Scientist: The target is a bacterial cupin type-2 domain-containing protein: MKKINENEVPAKFGTWGSRYLFNEPDFSAGSAELIPGKEIAEHMHDDEKEFFYFIKGTPLFKACGKEYRVSEGDAFLVEEGESHALINDTNGVIKINFVKMKIK

The starting design is a 63-residue helical minibinder: MRLYRRALAAAFKRAIAEDDDEQLESILELVDRYAVQTGSKPAEEFFDYLFDLYQEYVAAKRQ

The predicted pose of the binder on its target:
């Protein structure tokens, strides 16, 4: 059994970004925070599914040619090869949990 | 576009010596954006190198 607190891991960009809590051969999992005006640009992974759970904030999520105004508690499952982006166009910090499921 | 890794590494280490958190974060964002946009494995590895230095810096600063 492994245990970690997110405060032990610095965010990817200091004040914001992902924190990889577990990074195993078959999956990665963590949390991420986006400060106002920041985004995770549109991208896709042919070899990964991504689970997103929205803990805080109401950002704009774009996937598969559609836009979603996120509500807290929303979850998205992004399949392999599906393009997606996350934009914090709000005035507050947003927070998510994520799991990346690695496929050969 | 080319990623000038030697110059960026020097700027990053200088920002560490100067406790310039904004510059450190800006460089991390720049390198990550380049790596994501290009899919470059060397750029991903360079990001990992800079992030290791950043983690040591943050750990030292907390003491």
């Amino acid at each position: 059994m492994k245990k970690i607190n997110e405060n032990e891991v610095p965010a990817k960009f200091g004040t914001w970004g992902s924190r990889y809590l577990f990074n195993e051969p078959d999956f990665s999992a963590g949390s991420a925070e986006l400060i106002p005006g920041k985004e995770i640009a549109e991208h896709m992974h042919d070899d990964e599914k991504e689970f997103f759970y929205f803990i805080k904030g109401t950002p704009l999520f774009k996937a598969c040619g559609k836009e979603y105004r996120v509500s807290e508690g929303d979850a998205f499952l992004v399949e392999e090869g599906e393009s997606h982006a996350l934009i914090n166009d709000t005035n507050g910090v947003i927070k998510i949990n994520f799991v990346k499921m690695k496929i050969k | 576009m080319r990623l000038y890794r030697r110059a960026l590494a020097a700027a990053f280490k200088r920002a560490i010596a100067e406790d310039d958190d904004e510059q450190l974060e800006s460089i991390l964002e720049l390198v990550d954006r380049y790596a994501v946009q290009t899919g470059s494995k060397p750029a991903e590895e360079f990001f990992d190198y800079l992030f290791d230095l950043y983690q040591e810096y943050v750990a030292a600063k907390r003491q």

Which site is in question?

Colleague: Target residues N7 and E8 in a helix, the loop from V9 to W16, and nearby I35 and K38. Every structure and outcome here is predicted rather than measured. The starting design has no reliable placement on the target.

Scientist: Explain what E25→Y + F51→L does to predicted binding.

Colleague: It impairs predicted binding. Helix 2 trades an acid for a ring, and helix 3 a ring for a smaller hydrophobe. Neither design docks convincingly, so contacts can't explain the drop.

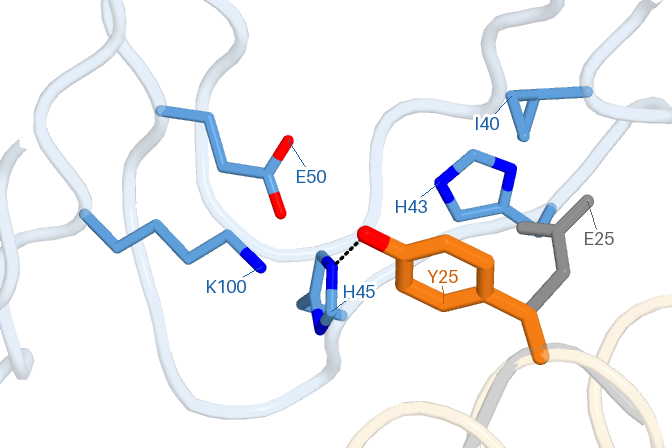
E25→Y near target H43, H45 and E50, with the old binder overlaid on the new pose, old side chain gray, new orange and target residues blue. In every panel, a dashed line is a polar contact in that particular model; the text follows the consensus of the predictions, so the two can differ.

Scientist: Does E25→H + D32→W + F47→W improve modelled binding, or is it a liability?

Colleague: It's a predicted liability. Rings replace two acids in helix 2, and a ring in helix 3 grows, but there is still no dependable interface to interpret.

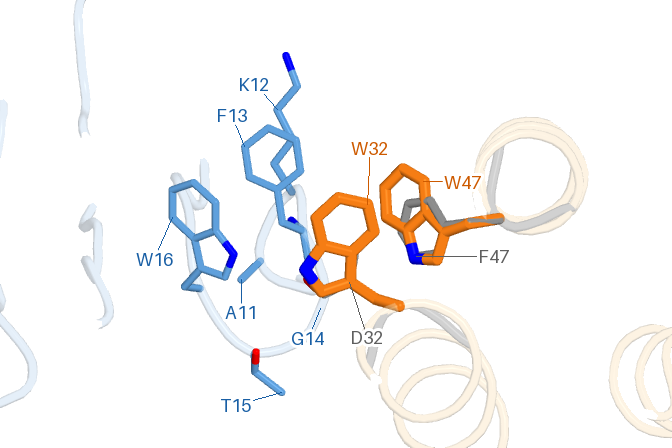
D32→W and F47→W near target K12, F13 and W16.

Scientist: Is E25→Q + Y54→Q + Q55→Y predicted to bind weaker than the starting design, or stronger?

Colleague: Far stronger, the prediction says, and a clear pose appears. In helix 2, Q25 hydrogen-bonds to target T15 and rests against W16. In helix 3, Q54 and Y55 meet target P10, and Q54 hydrogen-bonds to the backbone of A11. Amides can donate hydrogen bonds and aromatic rings suit proline, though no edit earns the credit alone. This becomes the working design.

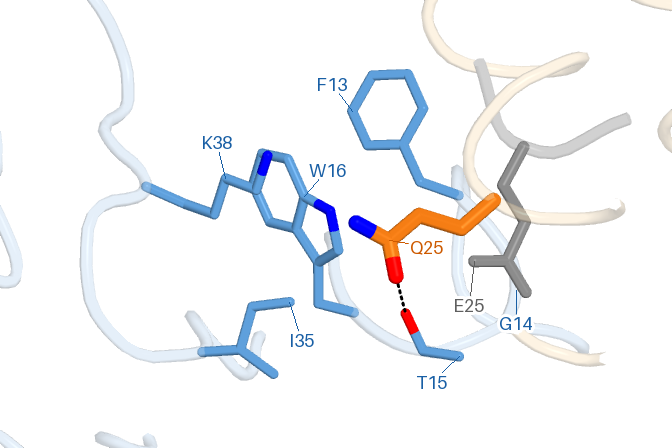
E25→Q beside target T15 and W16.

Scientist: What does D32→Y + A43→I do to computed binding?

Colleague: It sharply impairs predicted binding, and the pose becomes uncertain. In the working design, D32 of helix 2 forms a salt bridge with target K12 and touches F13; tyrosine lacks the charge for that bridge. A43 in helix 3 has no lasting target contact, but a bulkier residue could disturb the fold.

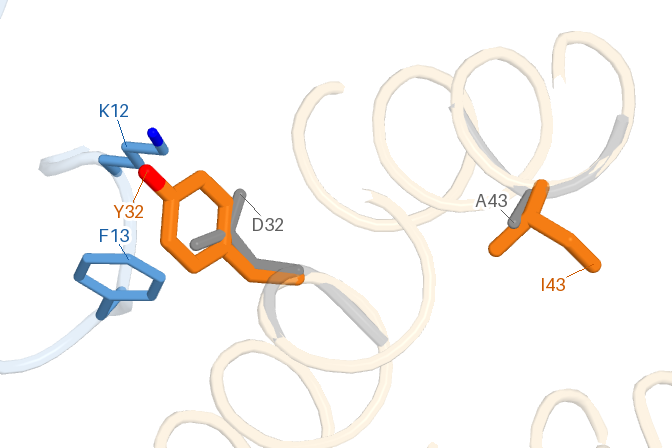
D32→Y and A43→I with target K12 and F13.

Scientist: Is D21→T + Q25→I + F47→Q an improvement or a liability?

Colleague: A large predicted liability, with no trustworthy pose. D21 in helix 2 ordinarily touches target T15. Isoleucine can't reproduce Q25's hydrogen bond, and glutamine removes the helix 3 ring lying against target K12 and F13. Either loss could matter.

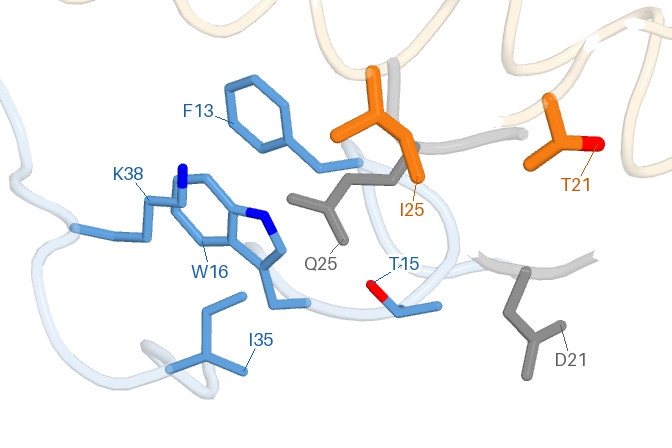
Q25→I and D21→T near target T15 and W16.

Scientist: Would D32→Y + V58→I be expected to bind weaker than the working design, or stronger?

Colleague: Much weaker, as modelled, and the docking is unresolved. V58 in helix 3 meets target E8 and P10, and isoleucine adds only a carbon. Since both designs with Y32 fall behind, I suspect the lost bridge to target K12.

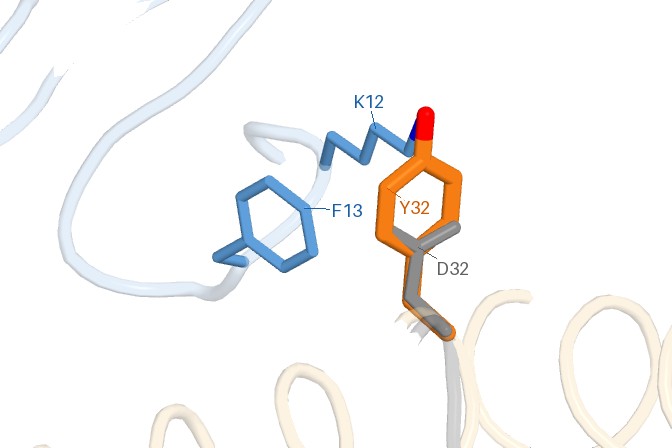
D32→Y beside target K12 and F13.

Scientist: Explain the effect of L28→E + V58→L.

Colleague: Predicted binding falls steeply, leaving no settled pose. L28 in helix 2 lies against target F13, a nonpolar ring that probably makes a poor neighbor for an acid. Leucine also changes the shape facing target P10, so the blame may be shared.

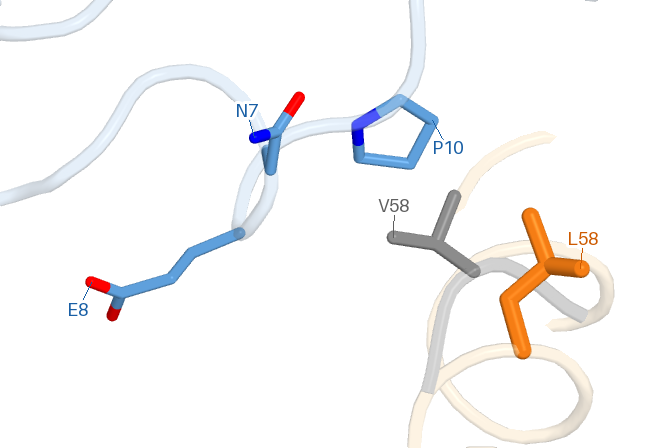
V58→L near target N7, E8 and P10.

Scientist: Does Y34→V + Y55→K help predicted binding or hurt it?

Colleague: It hurts badly in the prediction, although the binder stays docked. Position 34 in helix 2 has no persistent target contact either way. K55 still reaches target P10, but a flexible chain may cover proline less well than a ring. Shrinking Y34 could also loosen the binder itself.

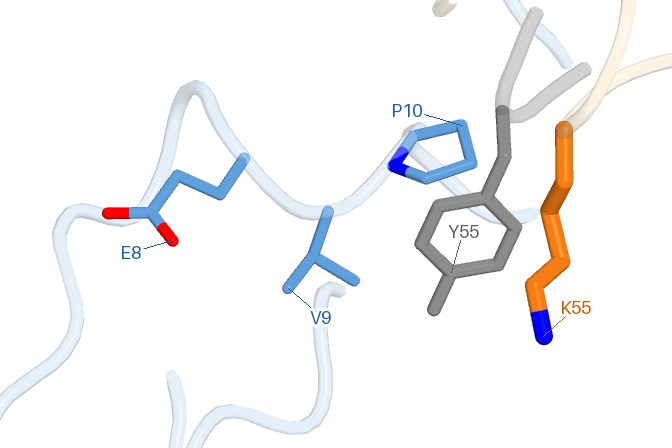
Y55→K beside target E8, V9 and P10.

Scientist: Would D21→H + E29→Y be weaker or stronger in the prediction?

Colleague: Much weaker, by prediction. H21 still touches target T15. In helix 2, E29 lies against target F13 and W16, hydrogen-bonds to W16 and forms a salt bridge with K38. Tyrosine touches the same residues but loses those polar bonds, a plausible cost. The interface also shifts: binder Q25 moves its hydrogen bond from T15 to W16, binder R33 pairs with target E39, and binder Q54 and V58 leave P10.

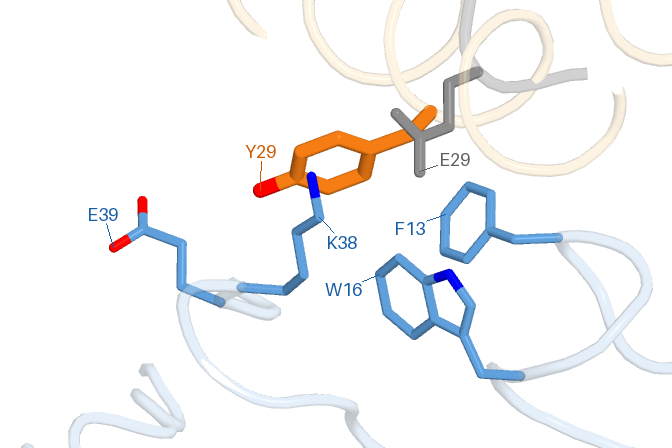
E29→Y among target F13, W16, K38 and E39.

Scientist: What happens to modelled binding with F47→I + R62→K?

Colleague: It's expected to drop sharply, and the placement becomes unreliable. Isoleucine removes F47's flat face from target K12 and F13. Near the end of helix 3, R62 touches target N7 and E8; lysine keeps its charge, so I suspect the ring more.

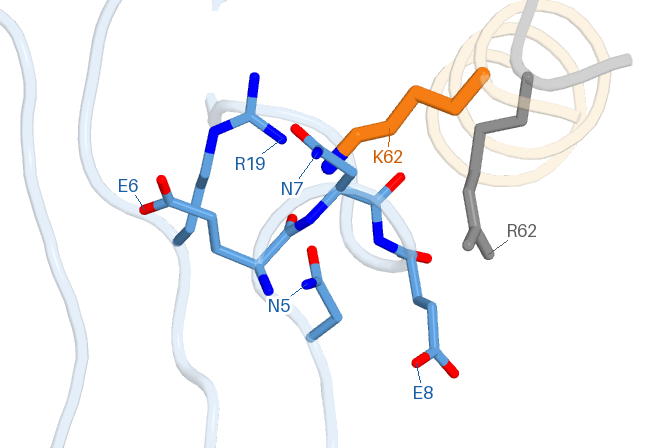
R62→K near target N7 and E8.

Scientist: Does Q25→R + F51→I + Q54→M improve computed binding, or is it a liability?

Colleague: It's a severe predicted liability, without a credible pose. Arginine puts a long cation where Q25 bonds to target T15. Isoleucine replaces F51's ring against target P10 and K12, and methionine gives up the amide of Q54, which bonds to A11's backbone. Their effects can't be separated.

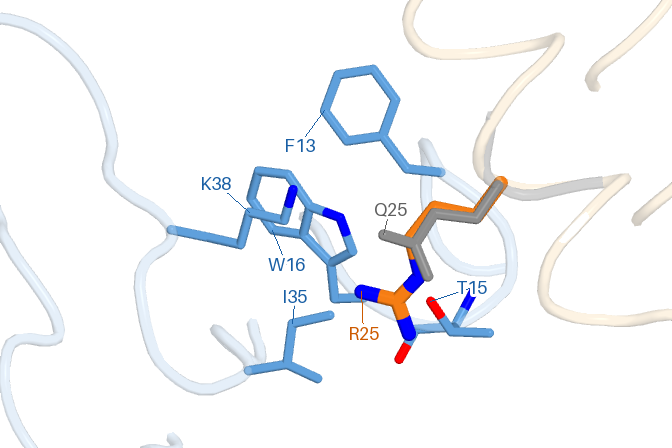
Q25→R near target T15, W16 and K38.

Scientist: Is F47→L + Y55→W predicted to bind weaker or stronger?

Colleague: Far weaker, the prediction suggests, with no clear docking. Leucine stays hydrophobic but may not match F47's fit against target K12 and F13. Tryptophan stays aromatic but could be too broad beside target P10.

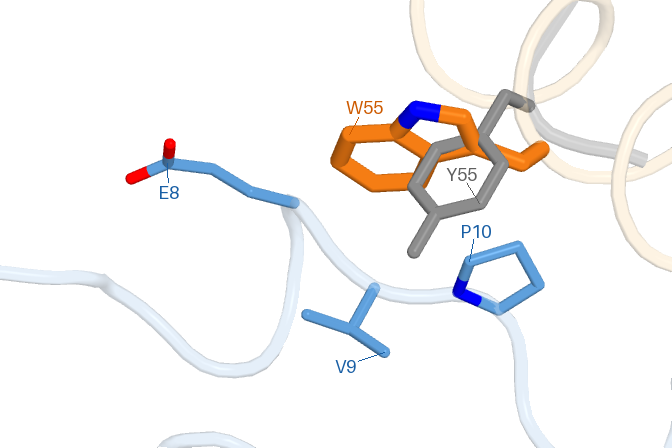
Y55→W beside target E8, V9 and P10.

Scientist: Explain what Q25→R + E29→Q + Y55→R does.

Colleague: It greatly impairs predicted binding, and the pose is lost. The edits alter the hydrogen-bond partner of target T15, neutralize the acid paired with K38 and remove the ring from P10. Added positive charge may also suit this lysine-bearing site poorly.

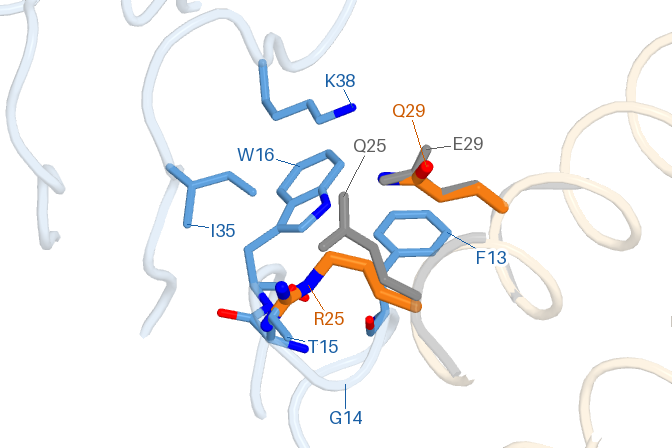
Q25→R and E29→Q near target T15, W16 and K38.

Scientist: Is I16→Q + Q23→K a gain or a liability?

Colleague: A predicted gain, and it becomes the working design. Neither position, in helices 1 and 2 respectively, holds a target contact before or after. Binder D21 eases away from target T15, and Q54 loses its backbone hydrogen bond to A11. The contacts don't explain the improvement.

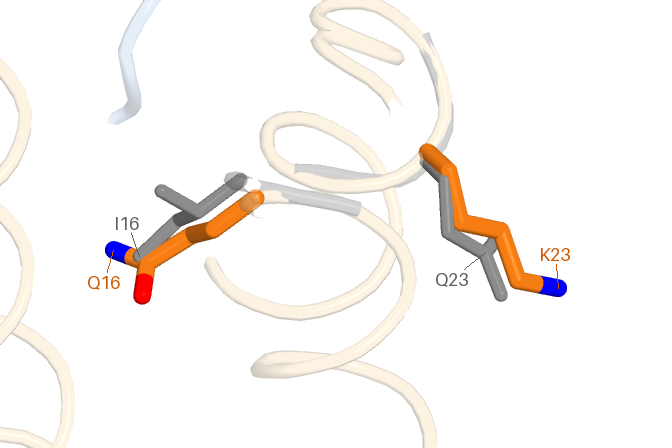
I16→Q and Q23→K, with no target residue close enough to draw.

Scientist: Would D21→A + E29→R be expected to bind weaker than this working design, or stronger?

Colleague: Much weaker, as computed, with no stable placement. D21 now only grazes target T15, so alanine probably gives up little there. Reversing E29's charge, however, would turn attraction to target K38 into repulsion.

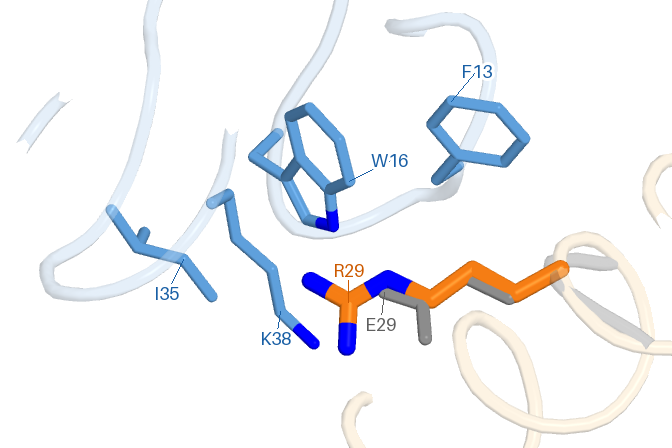
E29→R near target F13, W16 and K38.

Scientist: What does F47→I + R62→E do to modelled binding?

Colleague: It weakens predicted binding greatly, leaving the pose in doubt. R62 now just brushes target N7 and E8, though an acid might repel E8. Losing F47's ring against target K12 and F13 is the recurring suspect, but it never changes alone.

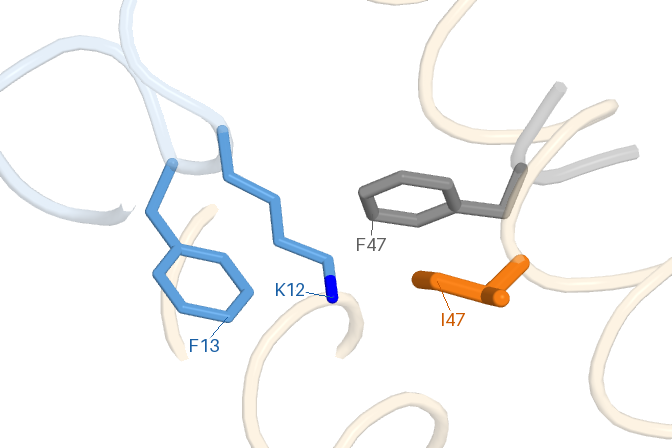
F47→I beside target K12 and F13.

Scientist: Does Q25→E + Q37→E + Y55→Q help or hurt?

Colleague: It hurts heavily in the prediction, and the docking is uncertain again. Q37 in helix 2 makes no regular target contact. The other edits restore starting residues, removing the amide beside target T15 and W16 and the ring now covering V9 and P10. That suggests Q25, Y55 or both help establish the pose.

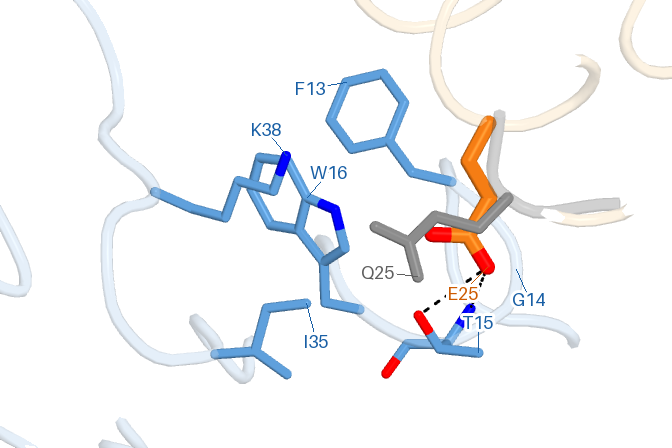
Q25→E beside target T15 and W16.

Scientist: Would D21→T + V58→I be weaker or stronger in the prediction?

Colleague: Stronger, as modelled, and it becomes the working design. T21 skims target T15, as D21 does. V58 reaches only target P10 at this stage, whereas I58 meets E8, V9 and P10, so fuller packing is a plausible reason. Both edits also appear in earlier losing designs, which points suspicion at their companions there.

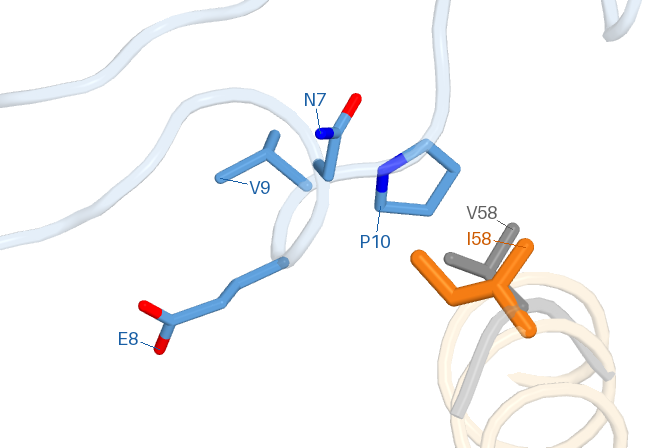
V58→I beside target E8, V9 and P10.

Scientist: Explain the effect of F51→I + I58→V.

Colleague: It strongly impairs predicted binding, and no reliable pose remains. Valine gives up isoleucine's extra reach, but earlier working designs dock with V58. That implicates losing F51's ring against target P10 and K12.

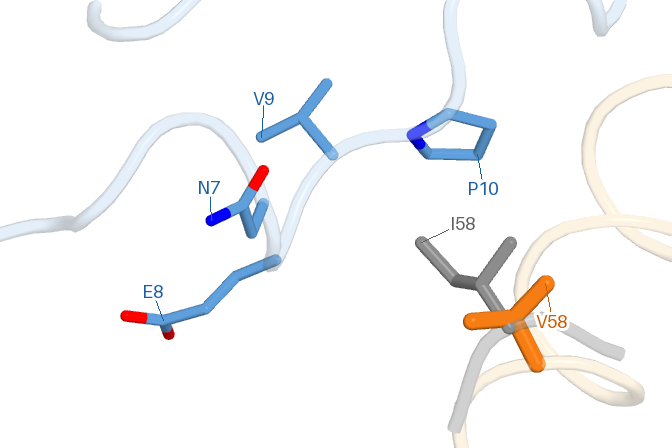
I58→V near target E8, V9 and P10.

Scientist: Which design comes out best overall?

Colleague: The one carrying I16→Q + D21→T + Q23→K + E25→Q + Y54→Q + Q55→Y + V58→I. It has a confident interface and is predicted to bind far better than the start: MRLYRRALAAAFKRAQAEDDTEKLQSILELVDRYAVQTGSKPAEEFFDYLFDLQYEYIAAKRQ

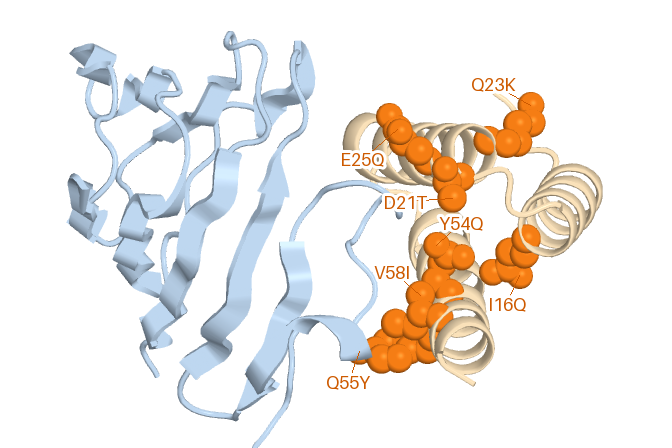
The final complex, with target pale blue, binder pale orange and side chains changed from the start as orange spheres.

Scientist: What does this target want from a binder?

Colleague: The predictions favor two helices covering its loop. Helix 2 offers a neutral amide, Q25, to target T15 and W16, and a hydrophobe, L28, to F13. Its acids pair with target lysines: E29 with K38, while also hydrogen-bonding to W16, and D32 with K12.

Helix 3 mainly supplies packing: F47 against target K12 and F13, F51 against P10 and K12, Q54 against P10, Y55 over V9 and P10, and I58 along E8 to P10.

The predictions disfavor removing those acids, putting charge at 25 or 28, or replacing the rings at 47, 51 and 55, even with other hydrophobes. Since every design combines edits, each preference remains an inference.